Student: The target is a DUF177 domain-containing protein from Chromatiales: MLTFPRTAQADPAEIESVFKEELAAMAPDELPLQRGMAHGSVADGERLSAMVIRADIDADHVRIRAGLFFSSVVAGCACHNDPTPMAEEAEYCEASFEIERPGGSTVVRLLD

The starting antibody Fv, numbered sequentially along each chain, is: VH: QVQLQESGPGLVAPSQSLSITCTVSGFSLTDSIVNWVRQPPGKGLEWLGMIEPGDYIFYNSALKSRLSISKDNSKSQVFLKMNSLHTDDTARYYCARDEQMVPAYWGQGTTLTVSS VL: DIVLTQSPASLSASVGETVTITCRASGNIGDHLAWYQQKQGKSPQLLVYYTDDLNDGVPSRFSGSGSGTQYSLKINSLQPEDFGSYYCQHIDASSSTFGGGTKLEIK

Backbone model:
Amino acid sequence: MLTFPRTAQADPAEIESVFKEELAAMAPDELPLQRGMAHGSVADGERLSAMVIRADIDADHVRIRAGLFFSSVVAGCACHNDPTPMAEEAEYCEASFEIERPGGSTVVRLLD
Amino acid sequence: QVQLQESGPGLVAPSQSLSITCTVSGFSLTDSIVNWVRQPPGKGLEWLGMIEPGDYIFYNSALKSRLSISKDNSKSQVFLKMNSLHTDDTARYYCARDEQMVPAYWGQGTTLTVSS
Amino acid sequence: DIVLTQSPASLSASVGETVTITCRASGNIGDHLAWYQQKQGKSPQLLVYYTDDLNDGVPSRFSGSGSGTQYSLKINSLQPEDFGSYYCQHIDASSSTFGGGTKLEIK
């Protein structure tokens, strides 16, 4: 179950920074990066970064639209005697995070 | 407090190269988007390019062959280089840091004059 | 590439009037549109992001609206300090573009 407990309890002025910290600490495979990928074949969230586009806060929820910056690699590298590393691609997708207060239970939806 | 300050040569001759430095403070360059934008005298804003987290770089397609953006995280600096200058490149050059996916914090800009 | 067409290119209005500036996109931009004010000799200042979200410190007489390809900035009850140029901007994941600008002159 995906949770953002710190974000769910943060003051409105701190919501964006707390969300970014919590997201950065999260295992990347908890996020829909593979489905949000546009260029490569295997998503790589090792250097995942986020920017908050919009945050709507009420008594019961924190709703965040975020831009997610990550990378991908192209599967099927040139593998024989060529030591060329796999190609990396810049990836970007947007997702909504609907975070219940105060416990932080979260639904993530990939956006266009 | 977020601050950006551009510095450049001021005056250069045609056909030479430009190098402008954006020195930043009050935020981590590593996880930020920094844009370069220019404005010719009396004209509108023109986006030149940006550097994203993960060191990915994107350029204005019309200028891509002449532009290079890079950064040095340890010095808190972003660099813009432009080759093969001509008088149309005379402009004020800005760097700007994104917030909410838009350039929200702008430097004062630095003027480049390309003399014919 | 997305092209933004701003109109009008210039506009004169009296203090207290309400004005609307438009920005038309060549394709759907998903509400990723910002508005800036630039006073002569100064850096651009962000007014509105994501179509209708007001940046901190911006007076409530400014408002943005729109969807799809059609967007507007409205300034209610113009003040003398609203004189200057206004730009719309679209950013996608790998590029950005500005509109051509609107010069607002106060009578």
């Amino acid at each position: 179950m995906l949770t953002f407990p710190r974000t769910a309890q943060a003051d409105p002025a701190e919501i964006e920074s707390v969300f970014k910290e919590e997201l950065a600490a999260m295992a990347p495979d908890e996020l829909p990066l593979q489905r949000g990928m546009a260029h490569g074949s295997v998503a790589d969230g090792e250097r995942l970064s986020a920017m908050v586009i919009r945050a709507d806060i009420d008594a019961d929820h924190v709703r965040i639209r975020a831009g997610l910056f990550f990378s991908s690699v192209v599967a099927g590298c040139a593998c024989h005697n060529d030591p060329t590393p796999m190609a990396e691609e810049a990836e970007y997708c947007e997702a909504s995070f609907e975070i219940e207060r105060p416990g932080g239970s979260t639904v993530v939806r990939l956006l266009d | 407090q977020v601050q950006l300050q551009e510095s450049g040569p001021g005056l250069v001759a045609p056909s030479q190269s430009l190098s402008i430095t954006c020195t930043v403070s009050g935020f981590s360059l590593t996880d930020s988007i920094v844009n370069w934008v220019r404005q010719p005298p009396g004209k509108g804003l023109e986006w030149l390019g940006m550097i994203e987290p993960g060191d990915y770089i994107f350029y204005n397609s019309a200028l891509k062959s002449r532009l290079s953006i890079s950064k040095d995280n340890s010095k808190s600096q972003v660099f813009l280089k432009m080759n093969s200058l001509h008088t149309d490149d005379t402009a004020r050059y800005y760097c700007a840091r994104d917030e909410q996916m838009v350039p929200a914090y702008w430097g004062q800009g630095t003027t480049l004059t390309v003399s014919s | 590439d997305i092209v933004l067409t701003q109109s009008p290119a210039s506009l004169s209005a009296s203090v207290g009037e309400t004005v609307t500036i438009t920005c038309r996109a060549s394709g759907n931009i998903g509400d990723h549109l910002a508005w800036y004010q630039q006073k002569q000799g100064k850096s651009p200042q962000l007014l509105v992001y994501y179509t209708d979200d007001l940046n901190d410190g911006v007076p409530s007489r400014f408002s943005g609206s729109g969807s799809g390809t059609q967007y507007s900035l409205k300034i209610n009850s113009l003040q003398p300090e609203d004189f200057g140029s206004y730009y719309c901007q679209h950013i996608d994941a790998s590029s950005s573009t500005f509109g051509g600008g609107t010069k607002l002159e106060i009578k």

Tutor: Every structure and outcome here is a computed prediction, not an experimental measurement.

Student: What happens with VH D98->T and VL Y49->D? The aspartate rests against target M51, and the tyrosine grazes target I53.

Tutor: This variant comes out behind the starting design, our baseline, and has no reliable pose. A new charge near hydrophobic target I53 may be costly, but either mutation could be responsible.

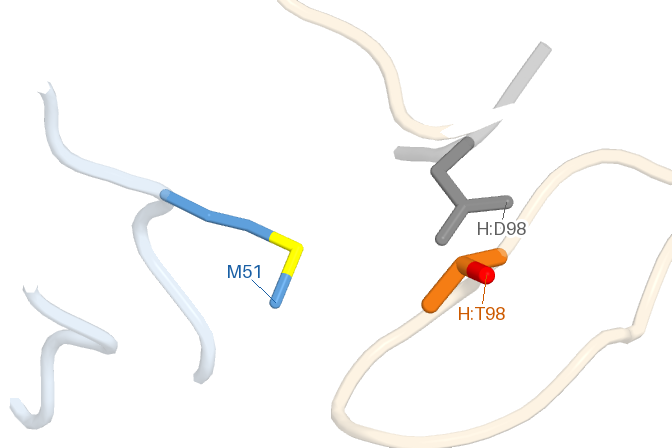
VH D98->T near target M51, with the old side chain gray, the new one orange and the target blue. In every panel, a dashed line is a polar contact in that particular model; some don't hold up in repeat predictions, and the text doesn't count them.

Student: How about VH D31->S with VL Y50->E? The aspartate brushes target S49; the tyrosine lies against target I53, R54 and R65, hydrogen-bonding to the last.

Tutor: The prediction puts it behind, with its placement uncertain. Glutamate might suit the arginines, but probably covers target I53 poorly.

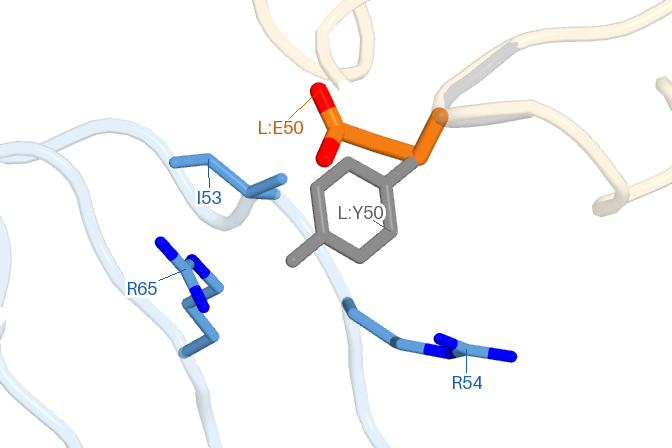
VL Y50->E, overlaid on the baseline pose, with target I53, R54 and R65.

Student: And VH D98->K with VL H32->L? The aspartate touches target M51, and the histidine hydrogen-bonds to target E94.

Tutor: It falls behind, without a dependable pose. Leucine's side chain cannot make that hydrogen bond, which may matter, though the charge reversal could also hurt.

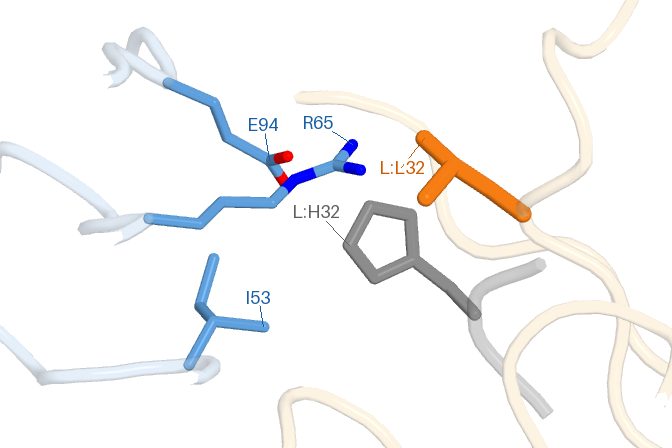
VL H32->L with target I53, R65 and E94.

Student: VH I33 sits against target M51 and F69, and VH P53 against target S49. What do VH I33->E and P53->V do?

Tutor: The pair comes out behind, and no trustworthy pose emerges. Burying a charge against methionine and phenylalanine is a likely cost, and losing proline may loosen the loop.

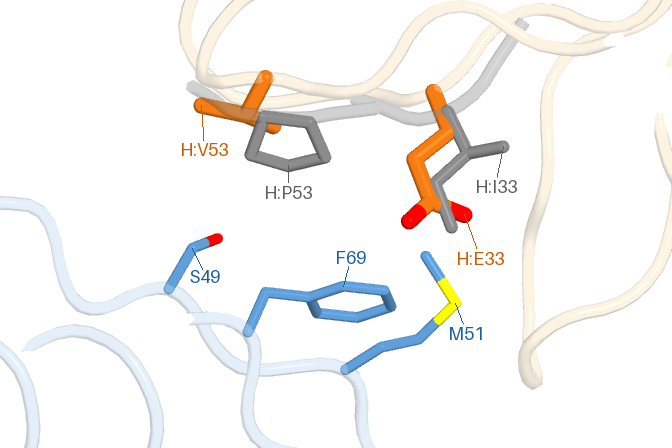
VH I33->E and P53->V, overlaid on the baseline pose, with target S49, M51 and F69.

Student: What about VH P53->A and D98->E, where the old residues touch target S49 and M51 respectively?

Tutor: Behind again, with no clear interface to explain why. All three replacements of VH D98 trail, suggesting that aspartate fits there, but each comes with another mutation.

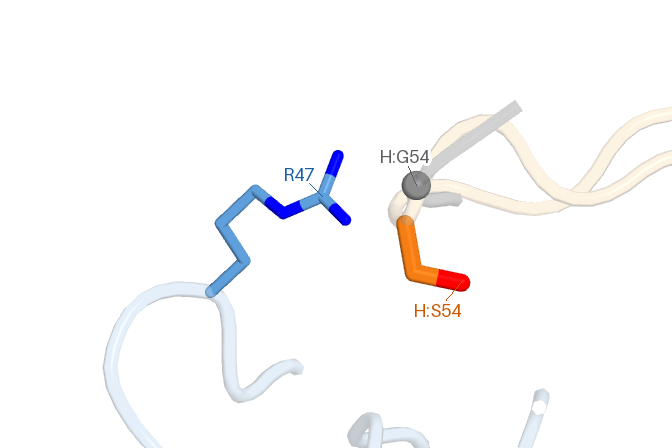
VH G54->S with target R47.

Student: How does VH E52->F with G54->W fare? The glutamate lies against target F69, and the glycine skims target R47.

Tutor: It lands behind and cannot be placed reliably. Two bulky rings may crowd this loop, CDR-H2.

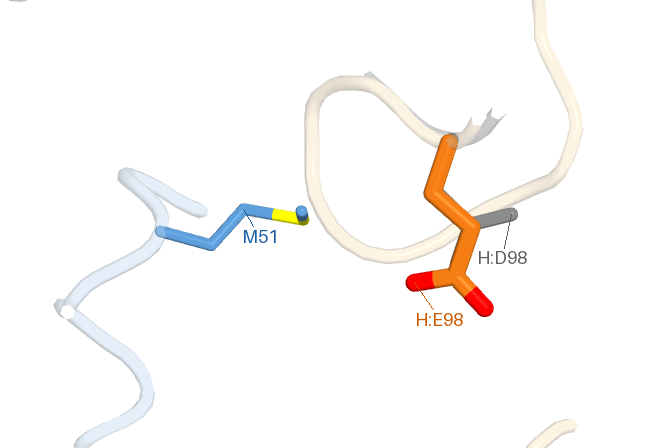
VH D98->E, overlaid on the baseline pose, with target M51.

Student: What of VH G54->S with E99->Q, which precedes those two variants? The glycine skims target R47, and the glutamate sits near the like-charged target E16.

Tutor: That also comes out behind, with an unsettled pose. Any relief of repulsion seems insufficient; serine may suit the loop poorly.

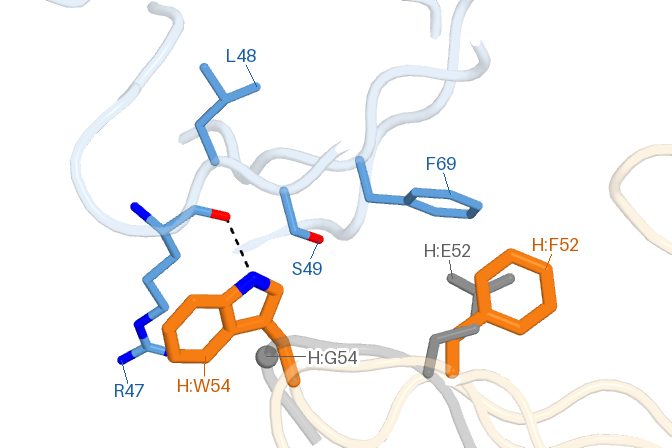
VH G54->W and E52->F with target R47, L48, S49 and F69.

Student: What does VH Y56->Q do alone? The tyrosine contacts target S71, E89 and A90, and hydrogen-bonds to that glutamate's backbone.

Tutor: The variant drops behind, lacking a convincing pose, so the starting design remains the baseline. This single mutation suggests that the broad aromatic ring supplies packing that flexible, polar glutamine cannot.

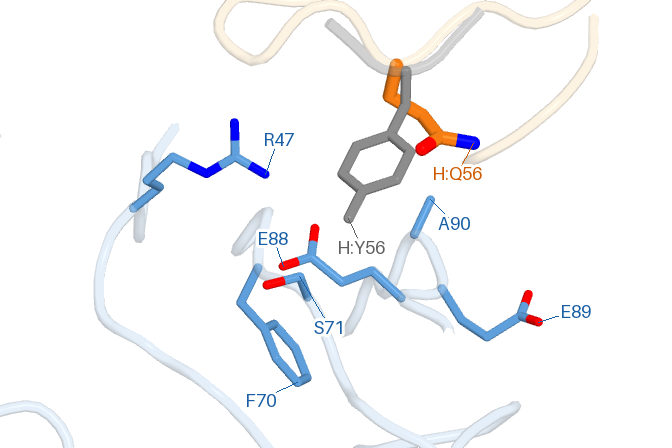
VH Y56->Q, overlaid on the baseline pose, with target S71, E89 and A90.

Student: Next is VL H32->R with D52->E. The histidine hydrogen-bonds to target E94, and the aspartate forms a salt bridge with target R54.

Tutor: This comes out ahead in the prediction and becomes the baseline. VL R32 forms a salt bridge with target E94, despite the nearby positive target R65, while VL E52 has no stable contact. VL D31 now pairs with target R65, and VL Y50 hydrogen-bonds to target E94, though some packing is lost. The new charge pairs plausibly outweigh those losses.

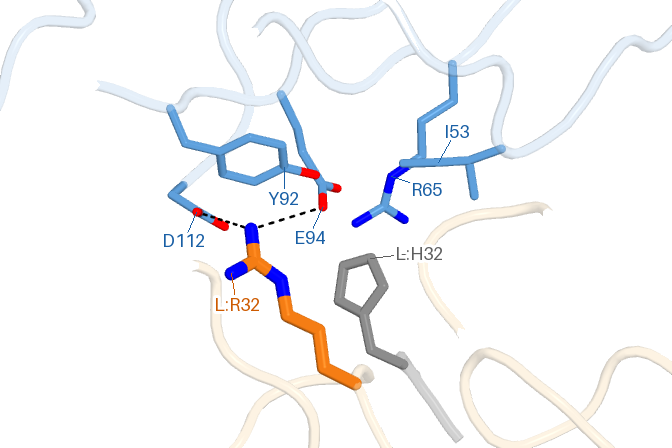
VL H32->R with target I53, R65, Y92 and E94.

Student: VL Y50 now lies against target I53, R65 and E94, with that hydrogen bond. What about VL Y50->I?

Tutor: It moves ahead and is carried forward. Isoleucine nestles against target I53 and R54, giving up the hydrogen bond. Since the glutamate variant trails, a compact hydrophobic side chain seems to suit this spot.

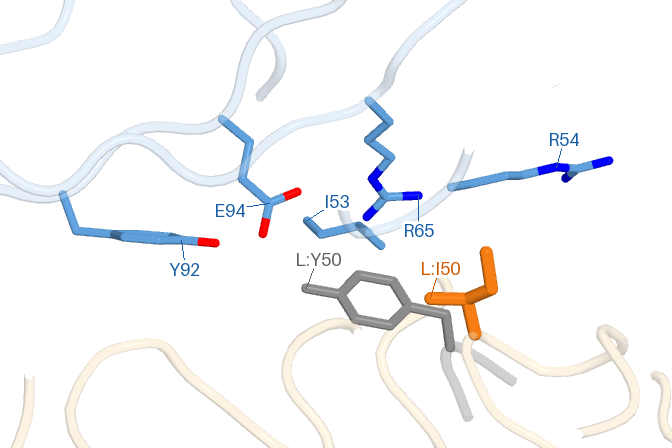
VL Y50->I with target I53, R54, R65 and E94.

Student: And VH E52->D with Y56->F? The glutamate touches target F69. The tyrosine contacts target E89 and A90, hydrogen-bonding to target S71 and the E89 backbone.

Tutor: The pair comes out ahead, giving a new baseline. The pose shifts: VH D52 stays on target F69, and VH F56 spreads across target R47, F69, F70, S71 and A90. VH M50 and F58 also reach target F69. Fuller burial of that ring may explain the gain, though neither mutation can take sole credit.

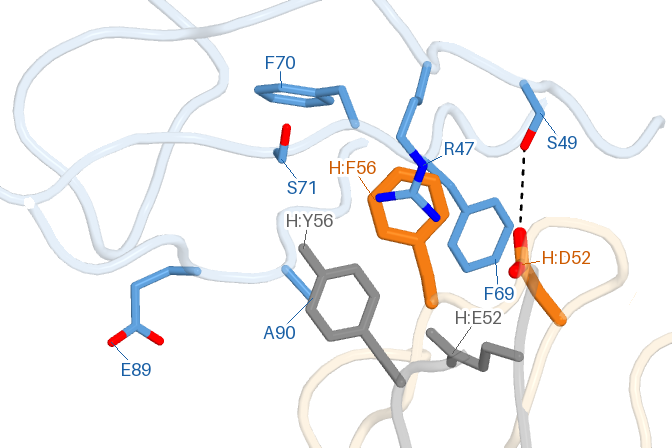
VH Y56->F and E52->D with target R47, F69, F70, S71 and A90.

Student: VH Q100 rests on target I53. What does VH Q100->K change?

Tutor: It finishes about level, so the baseline keeps glutamine. Lysine retains that contact and adds a salt bridge to target E16, while a shift in pose trades other contacts. The bridge may only repay the cost of pulling its charges away from water.

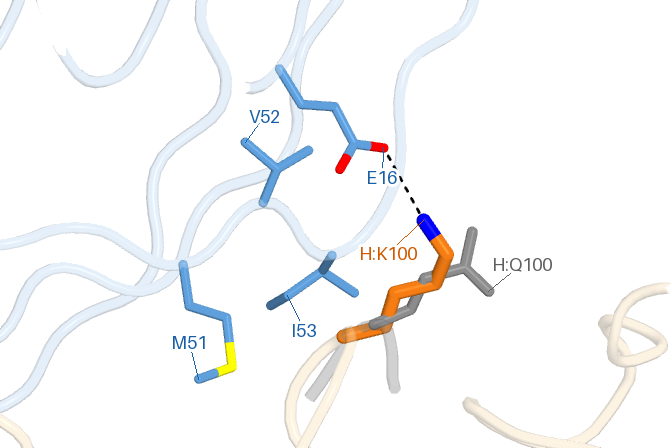
VH Q100->K with target E16 and I53.

Student: What about VL D31->S and R32->S? They replace salt bridges to target R65 and E94 respectively, and the arginine also leans on target I53.

Tutor: The prediction places this behind. VL S31 only grazes target R65, while VL S32 hydrogen-bonds to target R65 and E94. Small neutral groups apparently cannot make up for the charge pairs and arginine's packing.

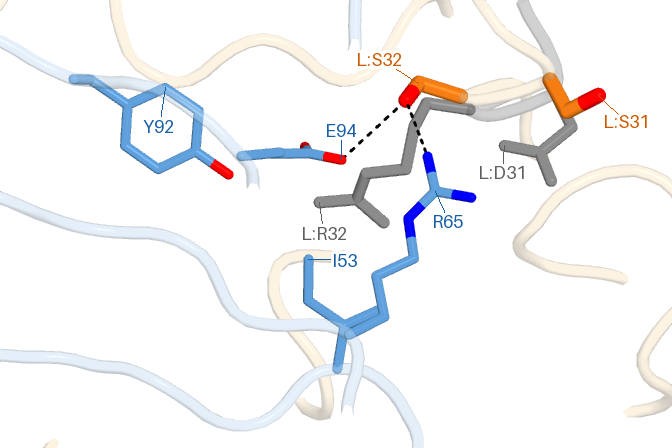
VL R32->S and D31->S with target I53, R65 and E94.

Student: How about VH D55->P with F58->Y? The aspartate brushes target R47, and the phenylalanine contacts target F69, A90, E91 and Y92.

Tutor: It comes out far behind. In a shifted pose, VH P55 meets target R47, but VH Y58 keeps only target A90, and VH G54 loses its backbone hydrogen bond to target R47. Proline may distort the loop, or the added hydroxyl may not fit.

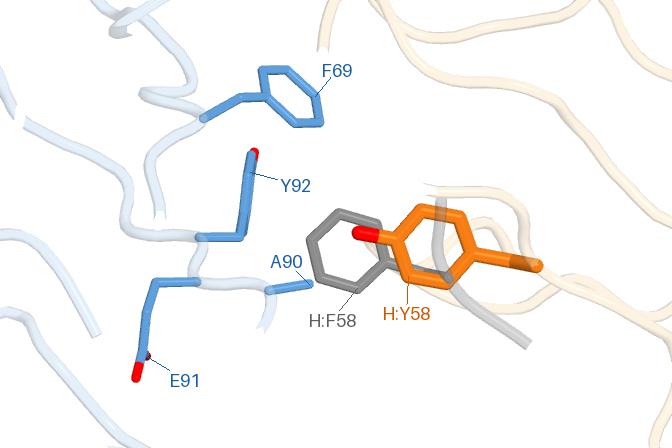
VH F58->Y with target F69, A90, E91 and Y92.

Student: And VL R32->W with A93->V? The arginine touches target I53 and pairs with target E94; the alanine sits against target F69 and Y92.

Tutor: This too falls far behind. Tryptophan keeps both neighbours but trades the salt bridge for a hydrogen bond. Valine keeps alanine's partners, while VH F56 loses target F69. The missing charge or the extra bulk could be responsible.

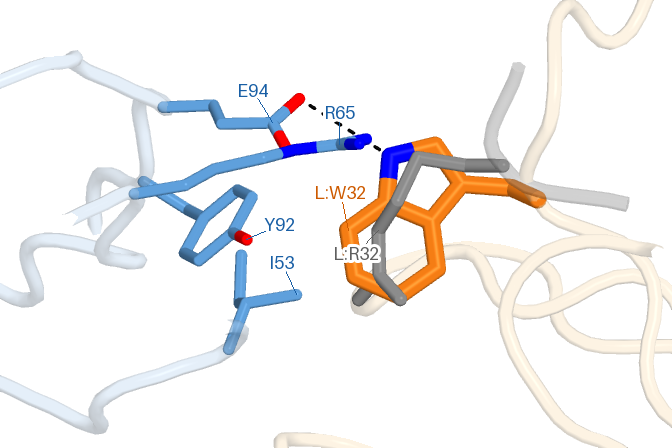
VL R32->W with target I53, R65, Y92 and E94.

Student: What happens with VH G54->A and F56->Y? The glycine's backbone hydrogen-bonds to target R47, and the phenylalanine contacts target R47, F69, F70, S71 and A90.

Tutor: The variant comes out ahead, and both mutations stay. Alanine preserves the backbone bond. Tyrosine keeps the ring's contacts, adds target S49 and hydrogen-bonds to the backbone of target R47, although VL I50 leaves target I53. The restored hydroxyl may help because it has a new partner in this pose, and alanine may steady the loop.

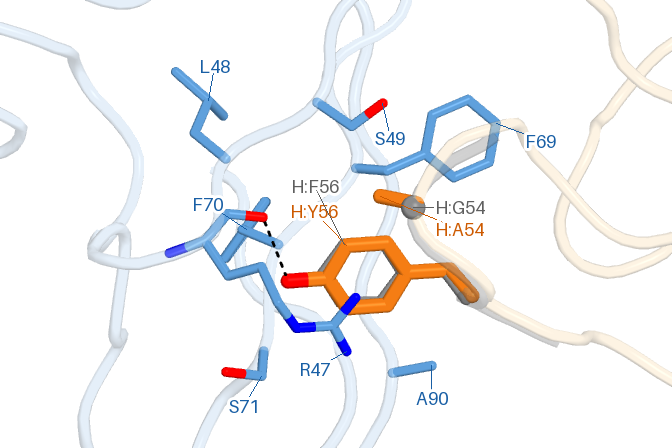
VH F56->Y and G54->A with target R47, S49, F69, F70, S71 and A90.

Student: Which design is best overall?

Tutor: That one, which comes out far ahead of the start, with a confidently predicted interface. It carries VH E52->D and G54->A, plus VL H32->R, Y50->I and D52->E: VH: QVQLQESGPGLVAPSQSLSITCTVSGFSLTDSIVNWVRQPPGKGLEWLGMIDPADYIFYNSALKSRLSISKDNSKSQVFLKMNSLHTDDTARYYCARDEQMVPAYWGQGTTLTVSS VL: DIVLTQSPASLSASVGETVTITCRASGNIGDRLAWYQQKQGKSPQLLVYITEDLNDGVPSRFSGSGSGTQYSLKINSLQPEDFGSYYCQHIDASSSTFGGGTKLEIK

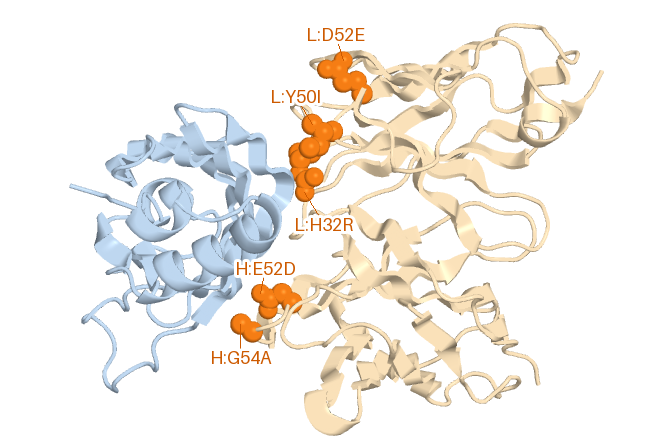
The final complex, with the target pale blue, the binder pale orange and side chains that differ from the start as orange spheres.

Student: So what does this target want from a binder?

Tutor: The predictions favor hydrophobic cover over target M51, I53, F69 and Y92, supplied by VH I33, M50, P53, F58 and M101 and VL A93. They favor an aromatic ring at VH 56, with short neighbours such as VH D52 and A54, and isoleucine over tyrosine at VL 50. Around that core they favor complementary charges: VL D31, R32 and D53 facing target R65, E94 and R54 respectively.

They argue against new charges on the hydrophobic patch, removing the charges at VL 31 and 32, bulky rings at VH 52 and 54, and VH P55 combined with Y58. Those warnings come from paired mutations, so each residue's share remains uncertain.